Single-residue changes in a nanobody designed against an FKBP-type isomerase

Target, an FKBP-type peptidyl-prolyl cis-trans isomerase from Armatimonas sp.: MPLGTGGASFSITRGSESLTLTSAGAATGAVAGYAVVRVSVAGSTSESQAVFVGDVVTKPSGLKYIEKTVGAGVVPSNGQTAVVNYTGALLNGTIFDSSLNPGRTPFSVKLGASQVIKGFEEGISTMKVGGKRLLIIPSELGYGAAGQGASIPPNSTLIFDLELLEVNS

Starting nanobody, numbered sequentially rather than by an antibody scheme: EVQLVESGGGLVQPGGSLRLSCAASGRTSHIWLMGWFRQAPGQEREFVALISWTDGSTDYSDSAKGRFTISRDNAKNTVYLQMNSLKPEDTGVYFCAALTVARKDWDYWGQGTQVTVSS

Co-folded model of the target and the binder:
């Protein structure tokens, strides 16, 4: 009966600019965003979890976001195309897609067309060009109970780290 | 625009195998998932398999599990469906589809390739 109680260890596997950990696991936040913290216990598999840093805004829809940088440019209107960089992840920190991967380009979204999940569209609609925003999208504004294949399990909360680059007619 | 072209369909005996290919071209830099769907005459289109372009993870319908394998070749922008142990109920038109990030509905569809399983 291995008790697997050699103590827990904590490490930041992503987002170290947002979070500082001591070796004992105490945490302090510095830069708005999120970090992925891995917890390992001897004799067990490790687990990872996103830790959010910053002031969370909650919209009536249930959409949450953290403003990382307020842009100085225009706000997109319905009918216009917003061009964004994105990194999408699950709450365990697993990235399911990013426009920043090699060979990828920024993503274009026509606002008001209802072609994207509701939380993504709403999250962009109040950004200003040059802005960076972390979206925390509850499943009802995302892929719901159905999910999307193995990449998005049922009832998943989605994290989208966004930068609004352009607005075009 | 993403264009999808399927190939590899044909006539095969029960128990046989086929390998379908789907070549993607155009603005492929936004594709997140690729998948295969099929439609028998008089039936609705049904999901068969999908693969993530990002991490290679796969998902299968119950009827496909254990018999079909989806795979990808990143250098060729191509997705494959290896179909083994084919049954008459696998007969239908097989469509390749692509899904871009954040979209709920599959955006791009090929024209389909016919698979016929009969003795």
């Amino acid at each position: 009966m291995p008790l697997g109680t050699g103590g827990a260890s904590f490490s930041i596997t992503r987002g170290s600019e947002s979070l500082t950990l001591t070796s004992a696991g105490a945490a302090t936040g510095a830069v708005a965003g999120y970090a992925v913290v891995r917890v390992s216990v001897a004799g067990s598999t490790s687990e990872s979890q996103a830790v959010f840093v910053g002031d969370v805004v909650t919209k009536p829809s249930g959409l949450k976001y953290i403003e990382k940088t307020v842009g100085a440019g225009v706000v997109p209107s319905n009918g216009q195309t917003a061009v964004v960089n994105y990194t999408g992840a699950l709450l365990n920190g697993t990235i399911f897609d990013s426009s920043l991967n090699p060979g990828r380009t920024p993503f274009s979204v026509k606002l008001g067309a209802s072609q994207v999940i509701k939380g993504f569209e709403e999250g962009i609609s109040t950004m200003k060009v040059g802005g960076k925003r972390l979206l925390i999208i509850p499943s009802e504004l995302g892929y719901g109970a159905a999910g999307q294949g193995a990449s998005i399990p049922p009832n998943s909360t989605l994290i989208f780290d966004l930068e609004l680059l352009e607005v075009n007619s | 625009e993403v264009q999808l072209v399927e190939s590899g369909g044909g006539l095969v005996q029960p128990g046989g195998s086929l390998r379908l290919s789907c070549a993607a071209s155009g603005r492929t830099s936004h594709i997140w998932l690729m998948g295969w769907f099929r439609q028998a005459p008089g039936q609705e289109r049904e999901f068969v398999a999908l693969i993530s372009w990002t991490d290679g993870s796969t998902d299968y319908s119950d009827s496909a599990k254990g018999r079909f394998t989806i795979s990808r070749d990143n250098a060729k922008n191509t997705v494959y469906l290896q179909m083994n142990s084919l049954k008459p109920e696998d007969t239908g038109v097989y469509f390749c589809a692509a899904l871009t990030v954040a979209r709920k509905d599959w955006d791009y569809w090929g024209q389909g390739t016919q698979v016929t399983v009969s003795s």

All structures and outcomes described here were predicted by computation, and none was measured in an assay.

For the variant with lysine 104 changed to histidine, in CDR3, the predicted binding was about the same as for the starting nanobody. The lysine had only grazed target Gln115, Ile117, Tyr143 and Gln148, whereas the histidine formed a backbone-to-backbone hydrogen bond with Gln115. That bond brought no evident gain, and the starting sequence remained the working design.

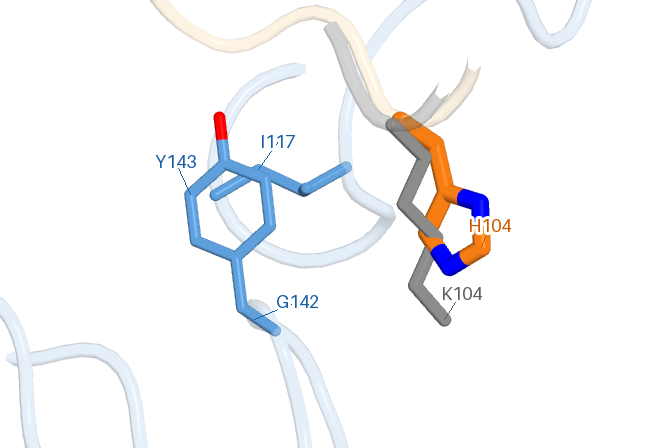
Lysine 104 to histidine near target Ile117, Gly142 and Tyr143, with the old side chain in gray, the new one in orange and target residues in blue. In every panel, a dashed line is a polar contact in that particular model; a bond that most other predictions lack is treated as absent in the text.

For alanine 102 to glycine, also in CDR3, the computed verdict on binding was unfavorable. Both residues made backbone hydrogen bonds to target Ile117 and Tyr143, but only alanine packed against target Val116 and Phe120. Binder Ser29 also lost its packing with target Arg104. The alanine methyl group probably filled a small hydrophobic space, and alanine was kept.

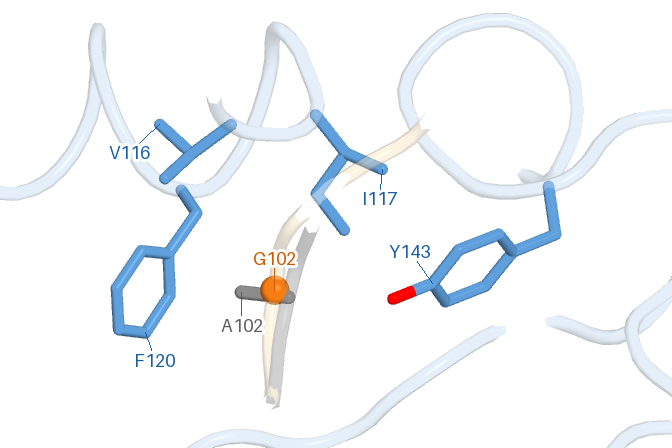
Alanine 102 to glycine, with target Val116, Ile117, Phe120 and Tyr143.

The model suggested that threonine 54 to isoleucine, in CDR2, left recognition of the target essentially unchanged. Threonine had packed against and hydrogen-bonded to both target Phe96 and Asp97. Isoleucine, which has no hydroxyl, retained only the packing on Asp97, and binder Ser29 lost its packing with target Arg104. These contacts appeared dispensable, but the change offered no advantage and was not adopted.

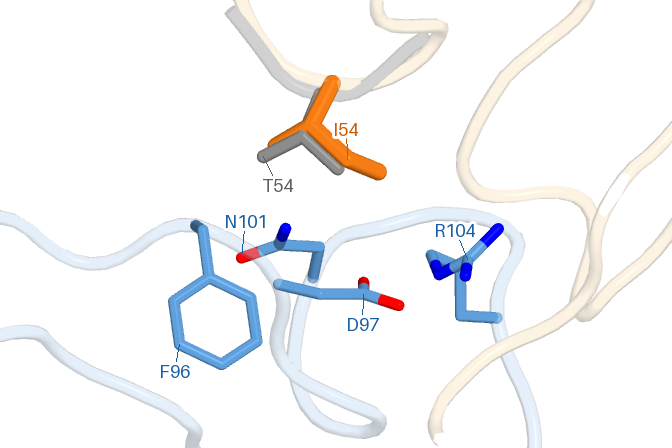
Threonine 54 to isoleucine, with target Phe96, Asp97, Asn101 and Arg104.

Compared with the working design, histidine 30 to asparagine, in CDR1, was predicted to bind better. Histidine had hydrogen-bonded to target Thr105 and the backbone of Pro106, and had packed on Pro106 and Phe107. Asparagine bonded to the backbone of Thr105 and still touched Phe107. A compact amide may have suited the edge of this target loop better than a ring, although the contacts alone did not explain the gain. Asn30 entered the working design.

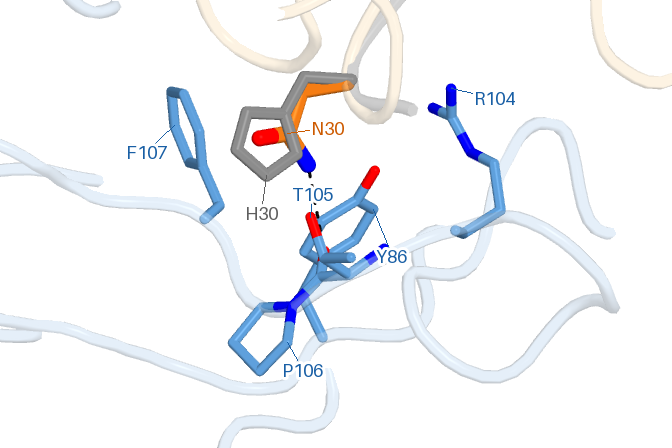
Histidine 30 to asparagine, with target Tyr86, Arg104, Thr105, Pro106 and Phe107.

Next, valine 101 to tryptophan was examined in CDR3, and predicted binding was greatly diminished. Valine had nestled against three aromatic residues of the target, Tyr86, Phe107 and Phe160. With tryptophan, the nanobody could not be placed reliably, so no new contacts could be assigned. The indole was probably too large for this pocket, and valine was retained.

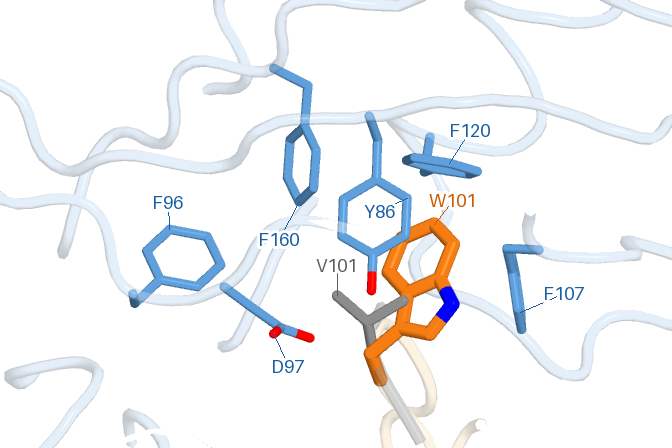
Valine 101 to tryptophan, with target Tyr86, Phe96, Asp97, Phe107, Phe120 and Phe160.

The threonine 54 to glutamate variant was no different from the working design in predicted binding. In place of the threonine's hydrogen bond to target Asp97, glutamate formed a hydrogen bond to target Asn101 and a salt bridge with target Arg104, while binder Lys104 gained packing on target Val116 and Ile117. However, the new carboxylate also lay close to the like charge of Asp97, which may have offset these gains. Threonine stayed.

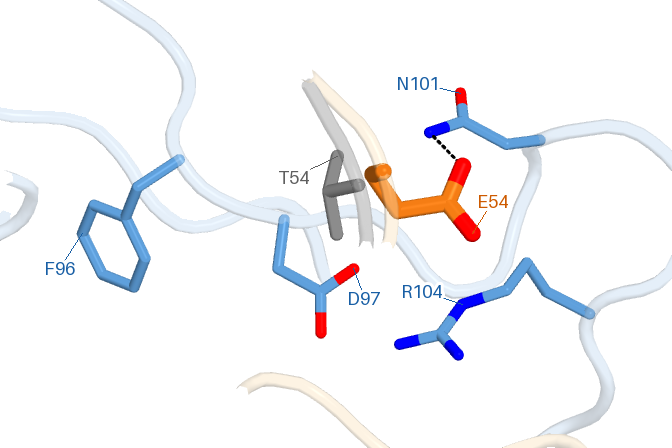
Threonine 54 to glutamate, with target Phe96, Asp97, Asn101 and Arg104.

For the serine 29 to alanine variant, in CDR1, the modelled interface bound about as well as before. Alanine gave up the serine's hydrogen bond to target Thr105, but still packed on that residue and kept the backbone hydrogen bond to target Arg104. The hydroxyl therefore seemed to contribute little. The change was not carried forward.

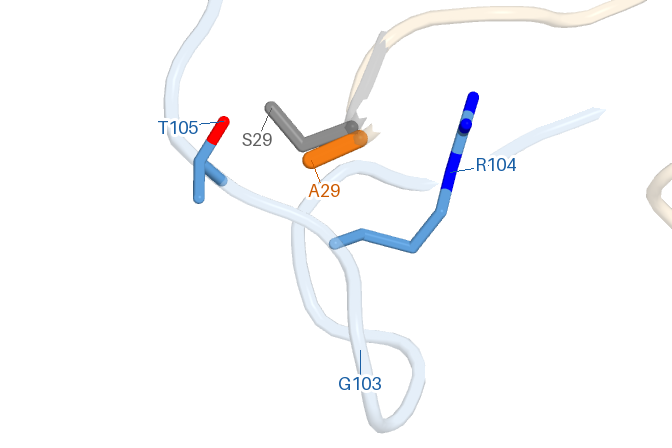
Serine 29 to alanine, with target Gly103, Arg104 and Thr105.

For tryptophan 32 to tyrosine, also in CDR1, the predicted effect on binding was strongly unfavorable. Tryptophan had hydrogen-bonded to the backbone of target Phe96 and packed against target Phe96, Asp97, Tyr143, Gln148 and Ile152. Tyrosine lost the hydrogen bond and no longer reached Tyr143 or Gln148. Elsewhere, binder Asp59 lost contact with target Gly149, and binder Lys104 gained contact with target Ile117. An aromatic ring alone was apparently insufficient, and tryptophan was kept.

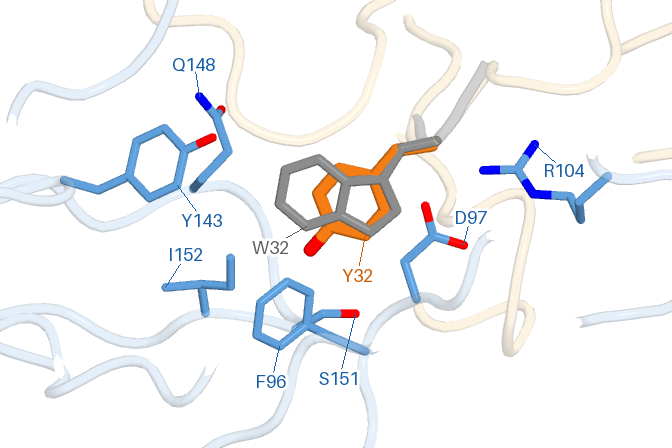
Tryptophan 32 to tyrosine, with target Phe96, Asp97, Arg104, Tyr143, Gln148, Ser151 and Ile152.

The model suggested that tryptophan 32 to methionine hindered recognition of the target. Like tyrosine, methionine packed on target Phe96, Asp97 and Ile152 but missed Tyr143, Gln148 and the backbone hydrogen bond. Its penalty was smaller, perhaps because a flexible chain was easier to accommodate. Together, the two variants implied that the site favored the breadth and ring NH of tryptophan, which remained in place.

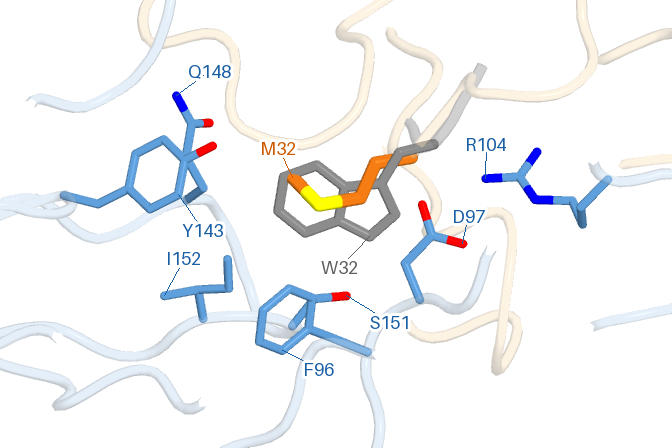
Tryptophan 32 to methionine, with target Phe96, Asp97, Arg104, Tyr143, Gln148, Ser151 and Ile152.

Relative to the working design, serine 52 to aspartate, in CDR2, was computed to bind worse. Serine had only brushed target Ser151. Aspartate formed a hydrogen bond to it, while binder Thr54 lost its bond to target Asp97. Because the variants at position 54 had tolerated the loss of that bond, the cost of partly burying a charge was a more plausible explanation. Serine was retained.

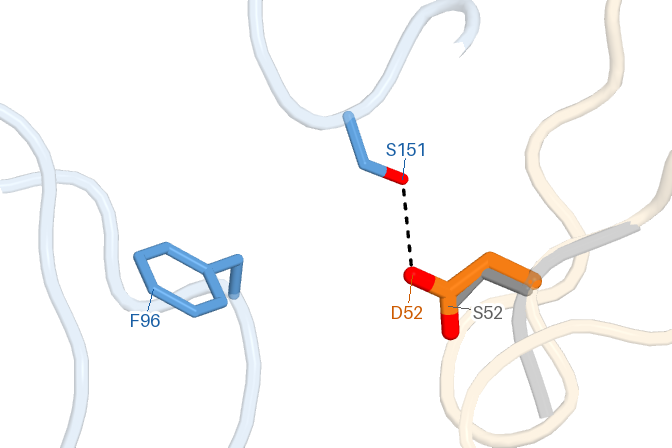
Serine 52 to aspartate, with target Phe96 and Ser151.

When arginine 103 to lysine was examined in CDR3, predicted binding was essentially unaffected. Lysine lost the arginine's hydrogen bond to target Gln115, but kept the packing on Gln115 and the backbone bond to target Tyr143, and also touched target Val116. Binder Asp59 and Lys104 gained packing on target Ala150 and Ile117, respectively. Either long, basic side chain seemed adequate, and arginine stayed.

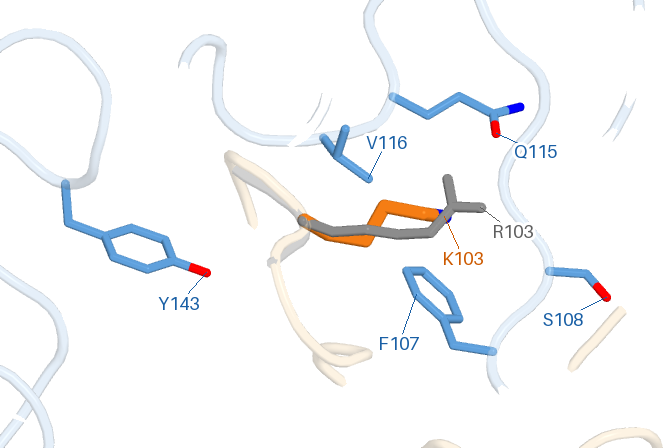
Arginine 103 to lysine, with target Phe107, Ser108, Gln115, Val116 and Tyr143.

The valine 101 to leucine variant was predicted to be a much weaker binder than the working design. Leucine still packed on target Tyr86 and Phe107, but lost Phe160 and instead met the polar Asp97. It is only one carbon larger than valine and branches farther from the backbone. Taken with the tryptophan result, this suggested a pocket with strict limits on size and shape, and valine was again kept.

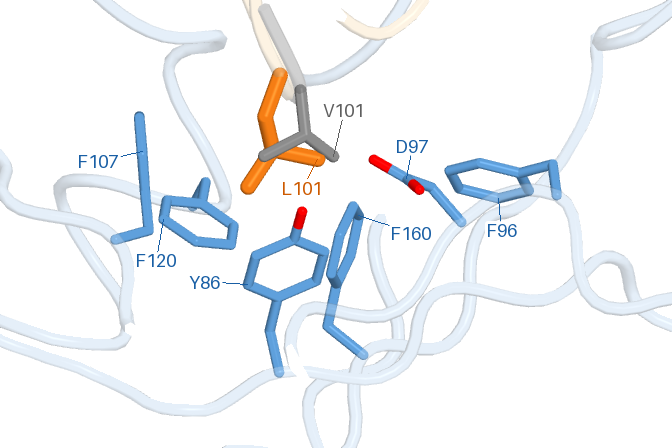
Valine 101 to leucine, with target Tyr86, Phe96, Asp97, Phe107, Phe120 and Phe160.

For alanine 102 to glycine, now made in the design carrying Asn30, the interface was again predicted to bind worse. The backbone bonds to target Ile117 and Tyr143 survived, and the packing on target Val116 and Phe120 disappeared. No other contact was lost this time, which supported a role for the methyl group, although the flexibility of glycine may also have mattered. Alanine remained.

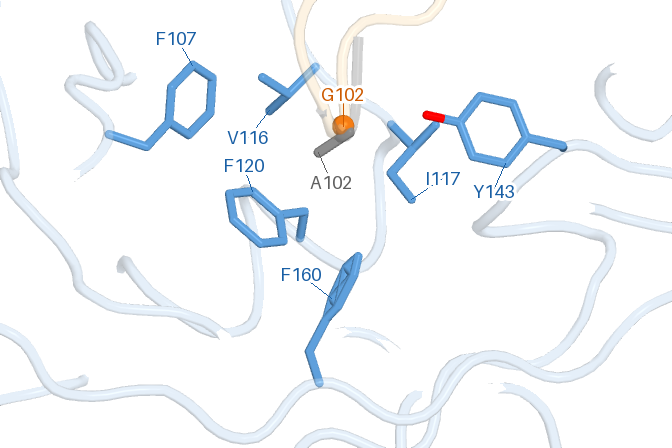
Alanine 102 to glycine, with target Phe107, Val116, Ile117, Phe120, Tyr143 and Phe160.

For threonine 100 to serine, in CDR3, the computed verdict on binding was favorable. Threonine had made only marginal contact with target Phe107, whereas serine packed against it, and binder Lys104 gained packing on target Val116. Removing the methyl branch may have allowed the loop to settle more closely against the target. Ser100 joined Asn30 in the working design.

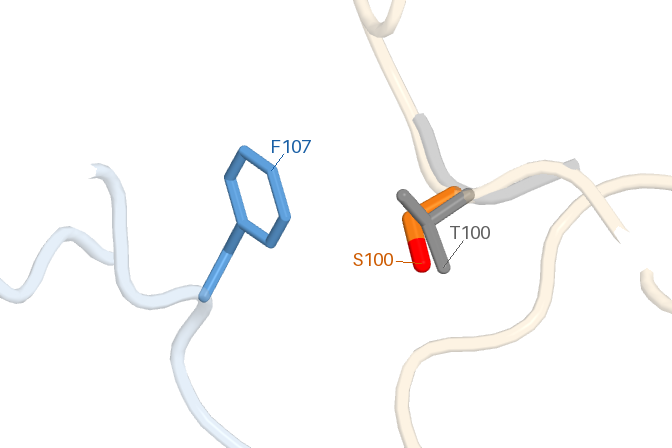
Threonine 100 to serine, with target Phe107.

The model suggested that leucine 99 to glutamate, in CDR3, severely hindered recognition of the target. Leucine had packed on target Gln148, and glutamate hydrogen-bonded to it instead. Binder Arg103 gained contact with target Val116 but lost Phe107, and binder Ser29 lost its packing with target Arg104. One hydrogen bond probably could not compensate for placing a charge where a nonpolar side chain had fitted. Leucine was kept.

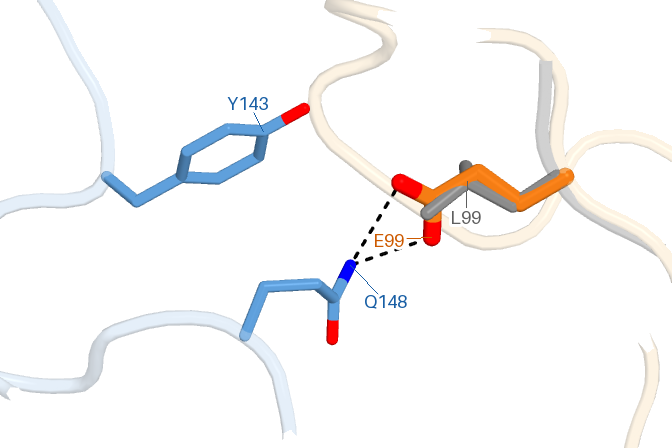
Leucine 99 to glutamate, with target Tyr143 and Gln148.

Against the working design, aspartate 107 to glutamate, in CDR3, was equivalent in predicted binding. Neither residue made a persistent contact with the target, and the only difference was that binder Arg103 no longer packed on target Phe107. The result was consistent with a conservative change outside the interface, and it was not adopted.

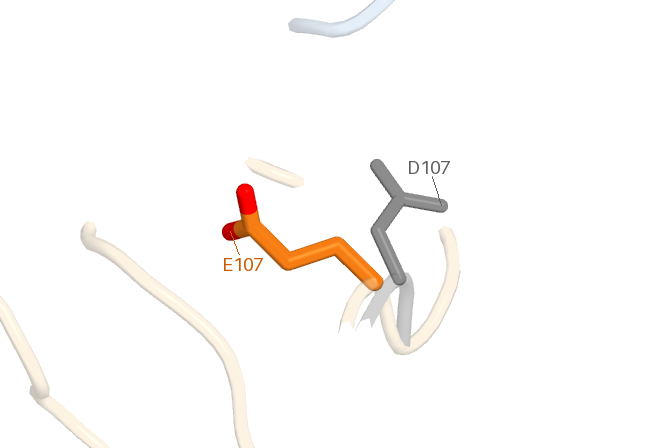
Aspartate 107 to glutamate, with no target residue close enough to be drawn.

The best design overall carried histidine 30 to asparagine and threonine 100 to serine. It was predicted to bind better than the starting nanobody, and its interface was modelled with moderate confidence.

Final nanobody: EVQLVESGGGLVQPGGSLRLSCAASGRTSNIWLMGWFRQAPGQEREFVALISWTDGSTDYSDSAKGRFTISRDNAKNTVYLQMNSLKPEDTGVYFCAALSVARKDWDYWGQGTQVTVSS

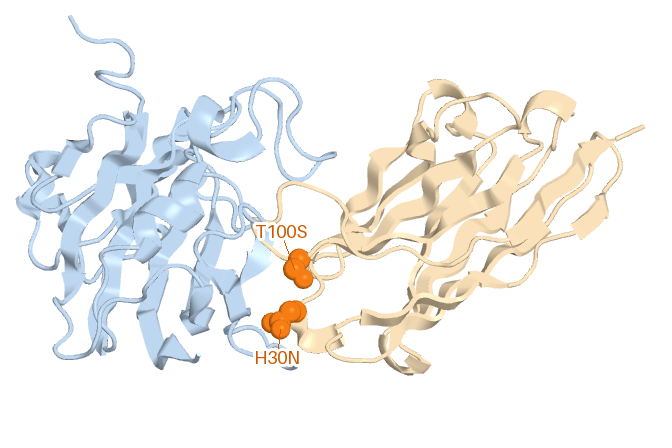
The final complex, with the target in pale blue, the nanobody in pale orange and the changed side chains as orange spheres.

Overall, the predictions favored a binder that held this target through closely fitted, mostly nonpolar side chains. They favored a small, branched valine at binder position 101 against target Tyr86, Phe107 and Phe160, and an alanine at 102 against target Val116 and Phe120, with its backbone bonded to Ile117 and Tyr143. They also favored the broad tryptophan ring at 32, reaching from target Phe96 to Tyr143 and Gln148, and a nonpolar leucine at 99 against Gln148. Near target Thr105 to Phe107, the smaller polar residues asparagine and serine were preferred at binder positions 30 and 100.

Binder positions 29, 54, 103, 104 and 107 tolerated the changes tried, without benefit. The predictions argued against enlarging Val101, removing the methyl group of Ala102, replacing Trp32 with a smaller residue, or placing an acidic side chain at 52 or 99, even where it gained a hydrogen bond.